# A three-helix minibinder on a DUF2505 protein

The surface this binder covers is largely nonpolar, formed by methionine-rich helices and neighbouring loops, with charged residues along one side. It belongs to a DUF2505 domain-containing protein from Parasphingopyxis, and the sequence used may be a single domain of that protein.

Target sequence: MGKKSSHSHDFSQSVDAVYAGFTDADIVRAKLEALGSRDIEIEIAKEDGVTTVTIDRTVPVNVSGSMKAMVGDSQKVRQTERWEGEAGGPYSATVDIEPVGVPASMHGETTLSADGDGCACVATMEARCTIPLMGGKVEKMMIGDSDTKIAQEFAYIAQHC

Starting binder, 63 residues: MSEEREAAVREFLEMVRELKRLRREDPPGTEQILRFVLAQLFRRYSDELGWDDEDLERYFRAA

Structure prediction before any mutation:
């Protein structure tokens, strides 16, 4: 059984401007770089009304230098988002985030709705980890990490989109 | 200094003991799992309890 979280944010930007923060390759690359990712590969495919954003990246391990000897310096991650919607919104997506080589994953859903001249965003995430005896505690930690990163992502979008 | 801090320390030690057991058994994929879980654990305790490298190393060894 996984751990879940929910986030909401009211952006002053239009729903289409916020949507570009999730789906425009140049914006997504700049956002991920600003948040510390490296080796970013982005593929965007549009088919049958679905925009699929696939991101392969290397995420740094944010621990102090001496602790990096124990945990390494990075983690490869594959992220897939499947967006639906039309200009003016609403938009919705599924999000799947998979650290490479670990029996753990994140699955989420995001909605973007016009709210006057702005945009209401709701994002939910669920962490699953099947490591025996430790899975539930790992899921809790993954959710905590995700909460921090989602807040940073929303702040980036609010500032740059 | 508090019951919450003491419980957090116990949880850290329990997690590290489980990871050390996993390392001894060494099933396929253990290295990636250990690195991933330790990174999450170290980040959490740095962020939530303000542990520095000496704290993390001290409690890691104590487990």

The binder lays helix 2 across this surface, flanked by helices 1 and 3. All structures and effects on binding here are a prediction model's presumably reasonable guesses, not measurements. Each variant carries one substitution in the binder and is compared with the baseline, the best design up to that point.

## The central face of helix 2

V37L lengthens the binder's Val37, which rests against the target's Val138. Under V37L, predicted binding to the target is far worse. The variant has no reliable bound position, so its contacts cannot be read. A plausible inference is that this spot has too little room for leucine.

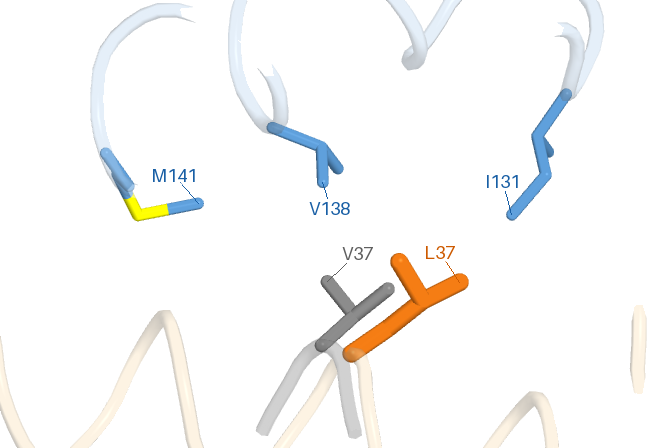
V37L near Ile131, Val138 and Met141, with the old side chain in gray, the new one in orange and target residues in blue. Throughout, dashed lines are the polar contacts of just the one model drawn; the text goes by what most predictions agree on, which may be fewer bonds.

Q32W puts a large aromatic ring in place of Gln32, which only grazes the target's Gly101 and Val102. Following Q32W, predicted binding is reduced. The tryptophan hydrogen-bonds to the target's Gln75 and lies against Pro99, Val102 and Ala104, but the binder's Ile33 loses Pro103 and its Met15 loses Met134. The ring may gain its contacts at the expense of the fit elsewhere.

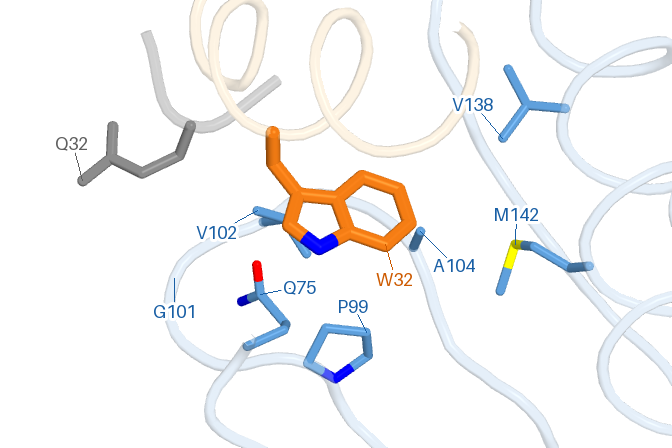
Q32W with target residues including Gln75, Pro99, Val102 and Ala104.

Q40E places a negative charge on Gln40, which touches the target's Met141 and Met142. In the Q40E variant, the modelled interaction is greatly weakened. The glutamate loses both methionine contacts and sits close to the target's Asp145, so repulsion between the carboxylates is the likely cause.

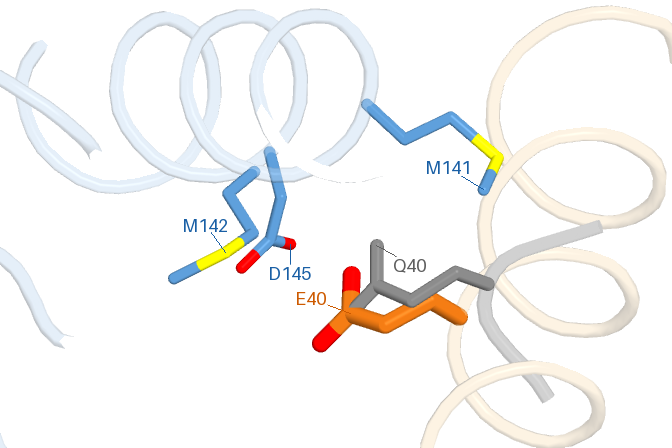
Q40E with the target's Met141, Met142 and Asp145.

F36L shrinks Phe36, whose ring nestles among the target's Pro99, Val102, Ala104 and Met142. F36L leaves the design a much weaker binder in the prediction. The model finds no convincing way to dock it. Leucine is also hydrophobic, so this pocket probably needs the size and flat shape of the ring.

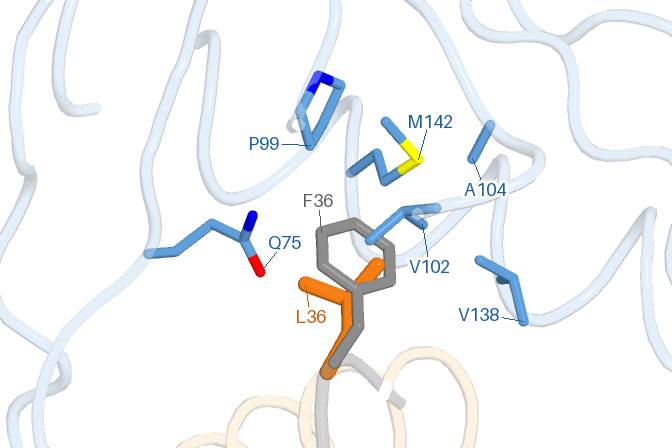
F36L with target residues including Pro99, Val102, Ala104 and Met142.

L41E swaps Leu41, which leans on the target's Met141, for an acid. Under L41E, computed binding is far worse. The glutamate still reaches Met141, but the binder shifts, and its Met15 and Leu19 come off the target's Met134. Stripping water from a carboxylate is costly, which may explain why it suits this nonpolar contact so poorly.

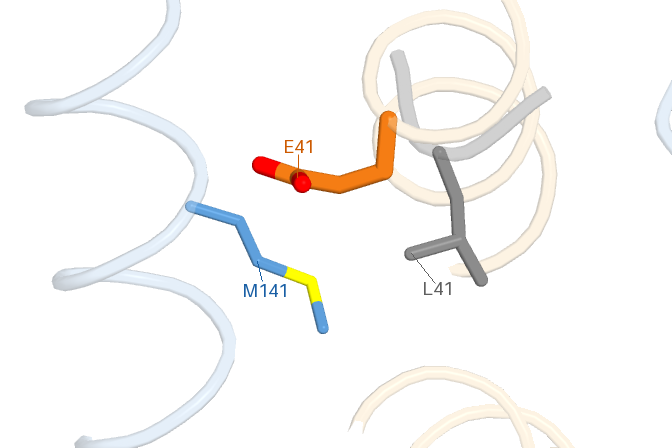
L41E beside the target's Met141, with the old binder overlaid on the new pose.

Q40K gives a positive charge to Gln40, the residue against the target's Met141 and Met142. Following Q40K, predicted binding is enhanced. Lysine keeps both methionine contacts and forms a salt bridge with Asp145, although the binder's Arg43 gives up its own bridge to that residue. Read together with Q40E, this suggests that the position favors a charge opposite to that of Asp145. Q40K joins the baseline.

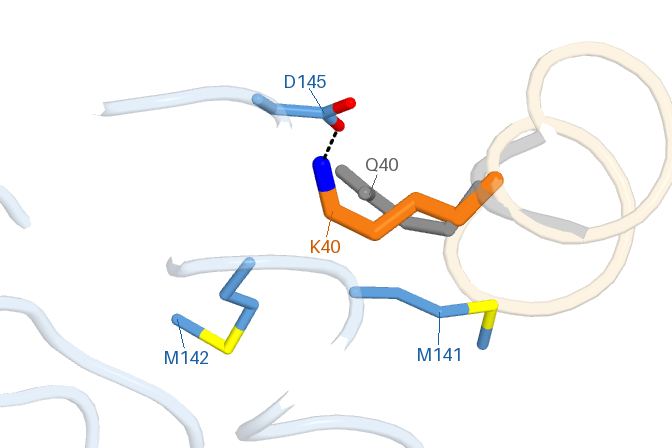
Q40K with the target's Met141, Met142 and Asp145.

R44Y replaces Arg44, which touches the target's Met141 and lies near the likewise positive Lys140. In the R44Y variant, the predicted interaction is strengthened. The tyrosine ring lies against Lys137, Lys140 and Met141, while the binder's Glu11 takes over from Glu14 in pairing with Lys137. The gain probably combines relief of repulsion with a ring that suits the hydrocarbon stems of lysines. The baseline now carries Q40K and R44Y.

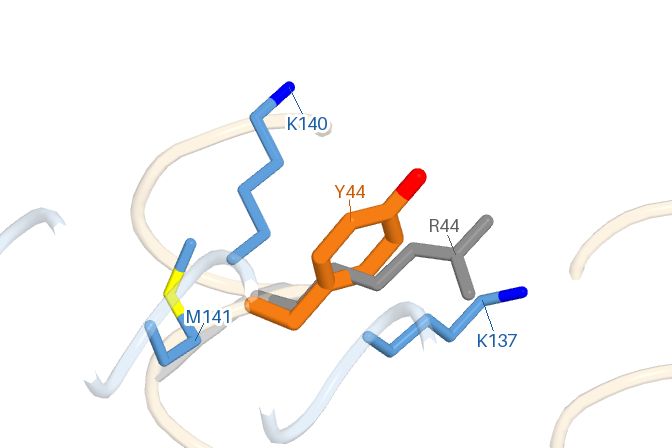
R44Y with the target's Lys137, Lys140 and Met141, with the old binder overlaid on the new pose.

## The rim of the interface

E48Q removes the charge from Glu48, which in this baseline forms a salt bridge with the target's Lys140. E48Q leaves the design a weaker binder, as modelled. Glutamine makes no lasting contact with the target, and the binder's Glu14 and Met15 lose Leu133. Since the two side chains are similar in size, the missing charge is the likely explanation.

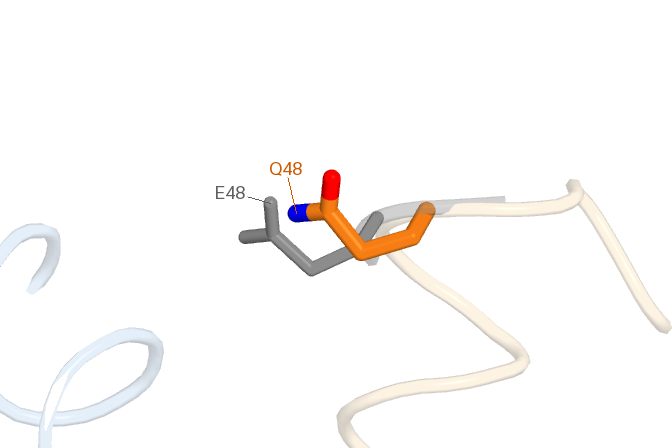
E48Q, with the old binder overlaid on the new pose and no target residue near enough to draw.

I33A trims Ile33, which rests on the target loop at Val102 and Pro103. Under I33A, predicted binding is essentially unaffected. Alanine only brushes the loop, and the binder's Phe36 loses its contact with Ala104. The isoleucine apparently contributes little, a reminder that a visible hydrophobic contact need not be an important one. The baseline keeps Ile33.

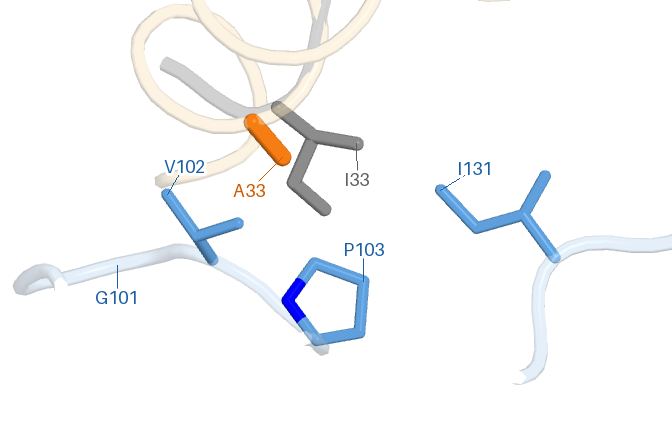
I33A with the target's Gly101, Val102, Pro103 and Ile131.

L22R puts a long, charged side chain on helix 1 at Leu22, which has no persistent contact with the target. Following L22R, computed binding is more or less unaltered. Arginine just skims the target's Ile131 and Pro132, and presumably keeps its charge in water. The substitution is not carried forward.

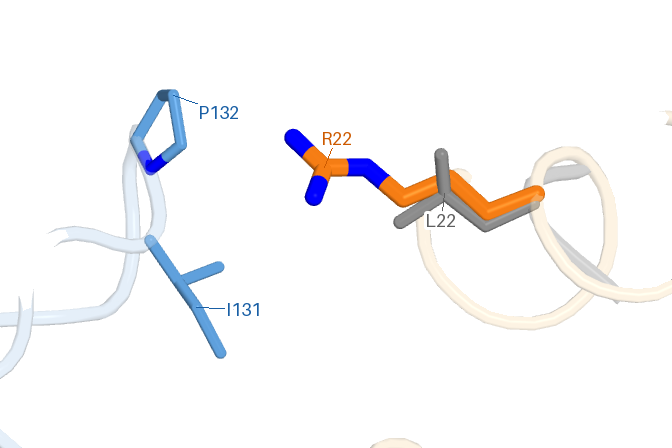
L22R near the target's Ile131 and Pro132.

D47Q neutralizes and lengthens Asp47, a helix 2 residue in only glancing contact with the target's Met141. In the D47Q variant, the predicted interaction is weakened. Glutamine has no regular partner on the target, and the binder's Glu14 and Met15 again lose Leu133. The local contacts do not explain this result, though a longer-range attraction to the target's lysines is one possibility.

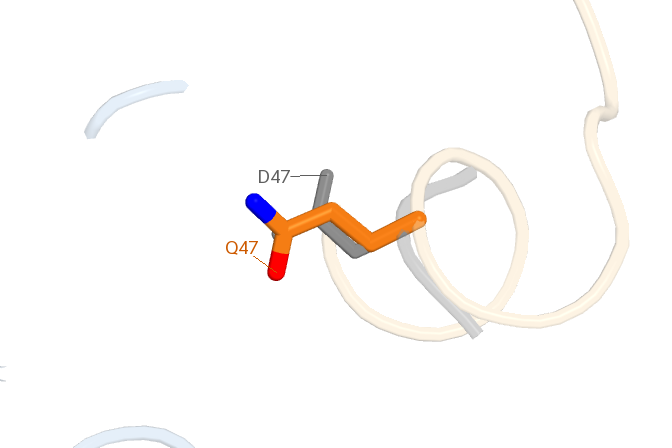
D47Q, with the old binder overlaid on the new pose and no target residue within drawing range.

## Beside the Asn62 loop

A39Y greatly enlarges Ala39, which sits against the target's Val71. A39Y leaves the design a weaker binder by prediction. Tyrosine reaches Val61, Val63 and Val71 and hydrogen-bonds to the backbone of Asn62. However, the binder's Arg43 loses its packing against Asn62, and Asp53 loses a hydrogen bond to the target's Ser66. The ring seems to crowd a region where alanine allows a close approach.

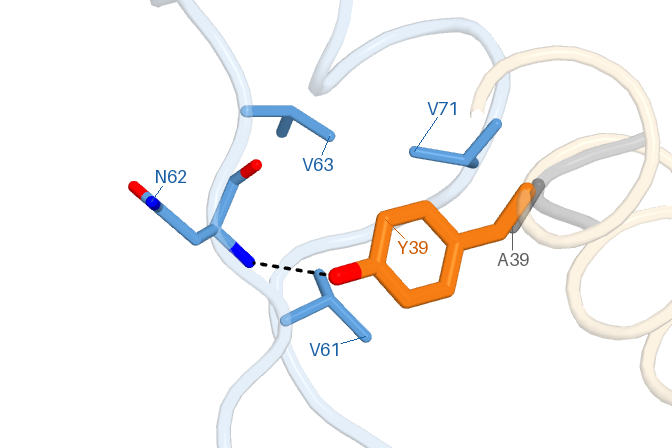
A39Y with the target's Val61, Asn62, Val63 and Val71.

R43D reverses the charge of Arg43. In this baseline the arginine hydrogen-bonds to the backbone of the target's Asn62, touches Asn62 and Met141, and again forms a salt bridge with Asp145. Under R43D, predicted binding is worse. Aspartate makes a hydrogen bond to Asn62 and still meets Met141, but it brings a like charge near Asp145. As at position 40, repulsion is the probable cost.

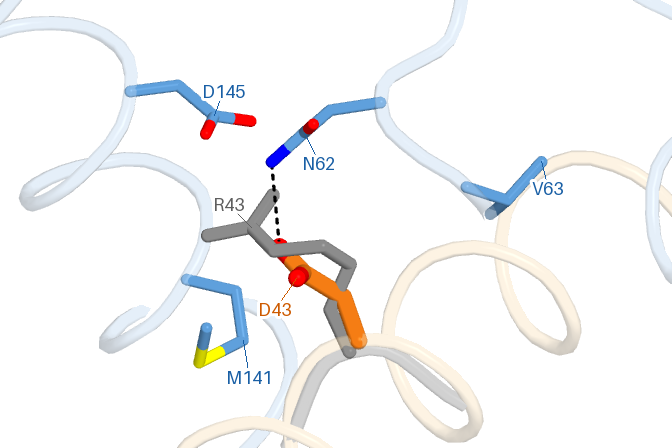
R43D with the target's Asn62, Val63, Met141 and Asp145.

## The flanking helices and the Lys137 patch

E57D shortens Glu57 on helix 3, which is only just in contact with the target's Met70. Following E57D, modelled binding is about the same. Aspartate keeps the charge and lightly brushes Met67 and Met70, so side-chain length seems to matter little here. The baseline retains Glu57.

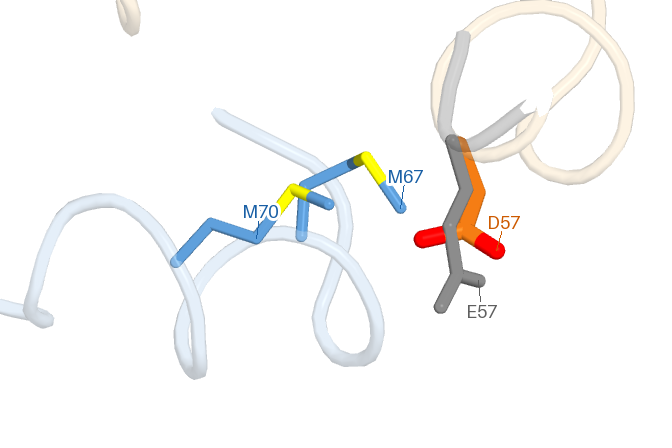
E57D beside the target's Met67 and Met70.

E18P introduces proline into helix 1 at Glu18, which lies against the target's Met134. In the E18P variant, the computed interaction is weakened. Proline does not hold that contact, and the binder's Glu14 loses Leu133. Because proline lacks the backbone NH that a helix uses for hydrogen bonding, distortion of the helix may matter as much as the lost side chain.

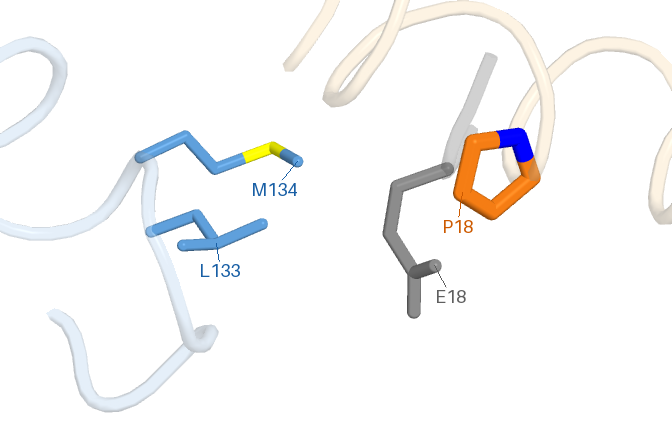
E18P near the target's Leu133 and Met134.

Y44F removes the hydroxyl from Tyr44, the helix 2 residue lying against the target's Lys137, Lys140 and Met141. Y44F leaves the design about an equally good binder in the model. Phenylalanine touches the same residues, which suggests that the benefit of R44Y does not depend on the hydroxyl. Tyrosine stays in the baseline.

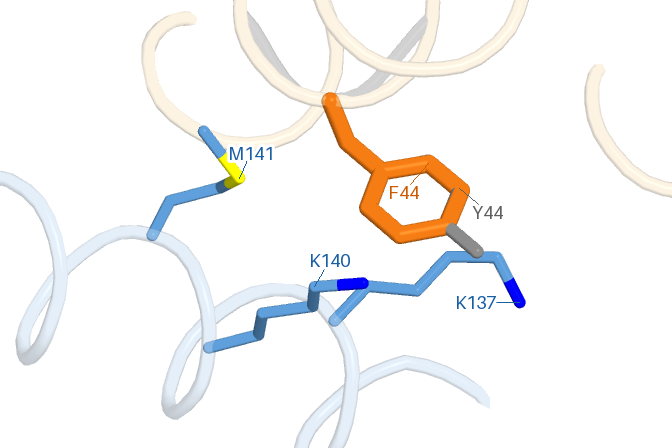
Y44F with the target's Lys137, Lys140 and Met141.

E11A cuts back Glu11 on helix 1, the salt-bridge partner of the target's Lys137. Under E11A, predicted binding is worse. Alanine scarcely reaches the lysine. The binder's Glu14 picks up the bridge, but both it and Met15 lose Leu133, so the replacement pairing apparently does not make up the loss.

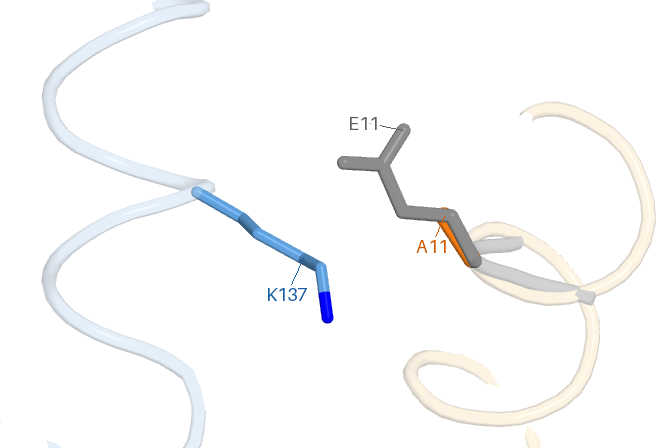
E11A beside the target's Lys137, with the old binder overlaid on the new pose.

## The whole interface

The best design overall carries Q40K and R44Y. It is predicted to bind far better than the starting design, and its interface is modelled with confidence.

Final binder: MSEEREAAVREFLEMVRELKRLRREDPPGTEQILRFVLAKLFRYYSDELGWDDEDLERYFRAA

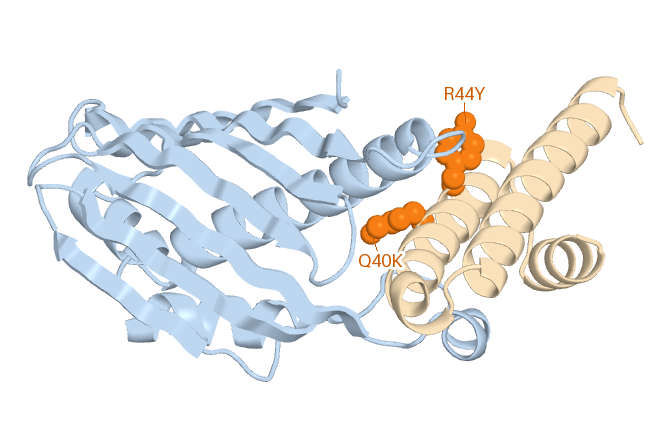
The final complex, with the target in pale blue, the binder in pale orange and the side chains that differ from the start as orange spheres.

The predictions favor a closely fitted nonpolar core on the binder's helix 2: an aromatic ring at position 36 for the target's Pro99, Val102, Ala104 and Met142, a compact valine at 37, a small residue at 39 and a hydrophobic one at 41. The binder's Met15 and Leu19 cover the target's Met134, and its Phe42, Leu56 and Phe60 cover the Met67 and Met70 patch, though these positions are untested.

Around that core, the predictions favor complementary charge. The target's Asp145 calls for positive side chains at binder positions 40 and 43. Its Lys137 and Lys140 are well served by glutamates at 11 and 48 and by an uncharged aromatic ring, tyrosine or phenylalanine, at 44. Aspartate is preferred to glutamine at 47, while positions 22, 33 and 57 tolerate the changes tried.

By the same predictions, a design should avoid acids at 40, 41 and 43, proline within helix 1, leucine at 36 or 37, and bulky rings at 32 or 39, where added contacts come with losses elsewhere.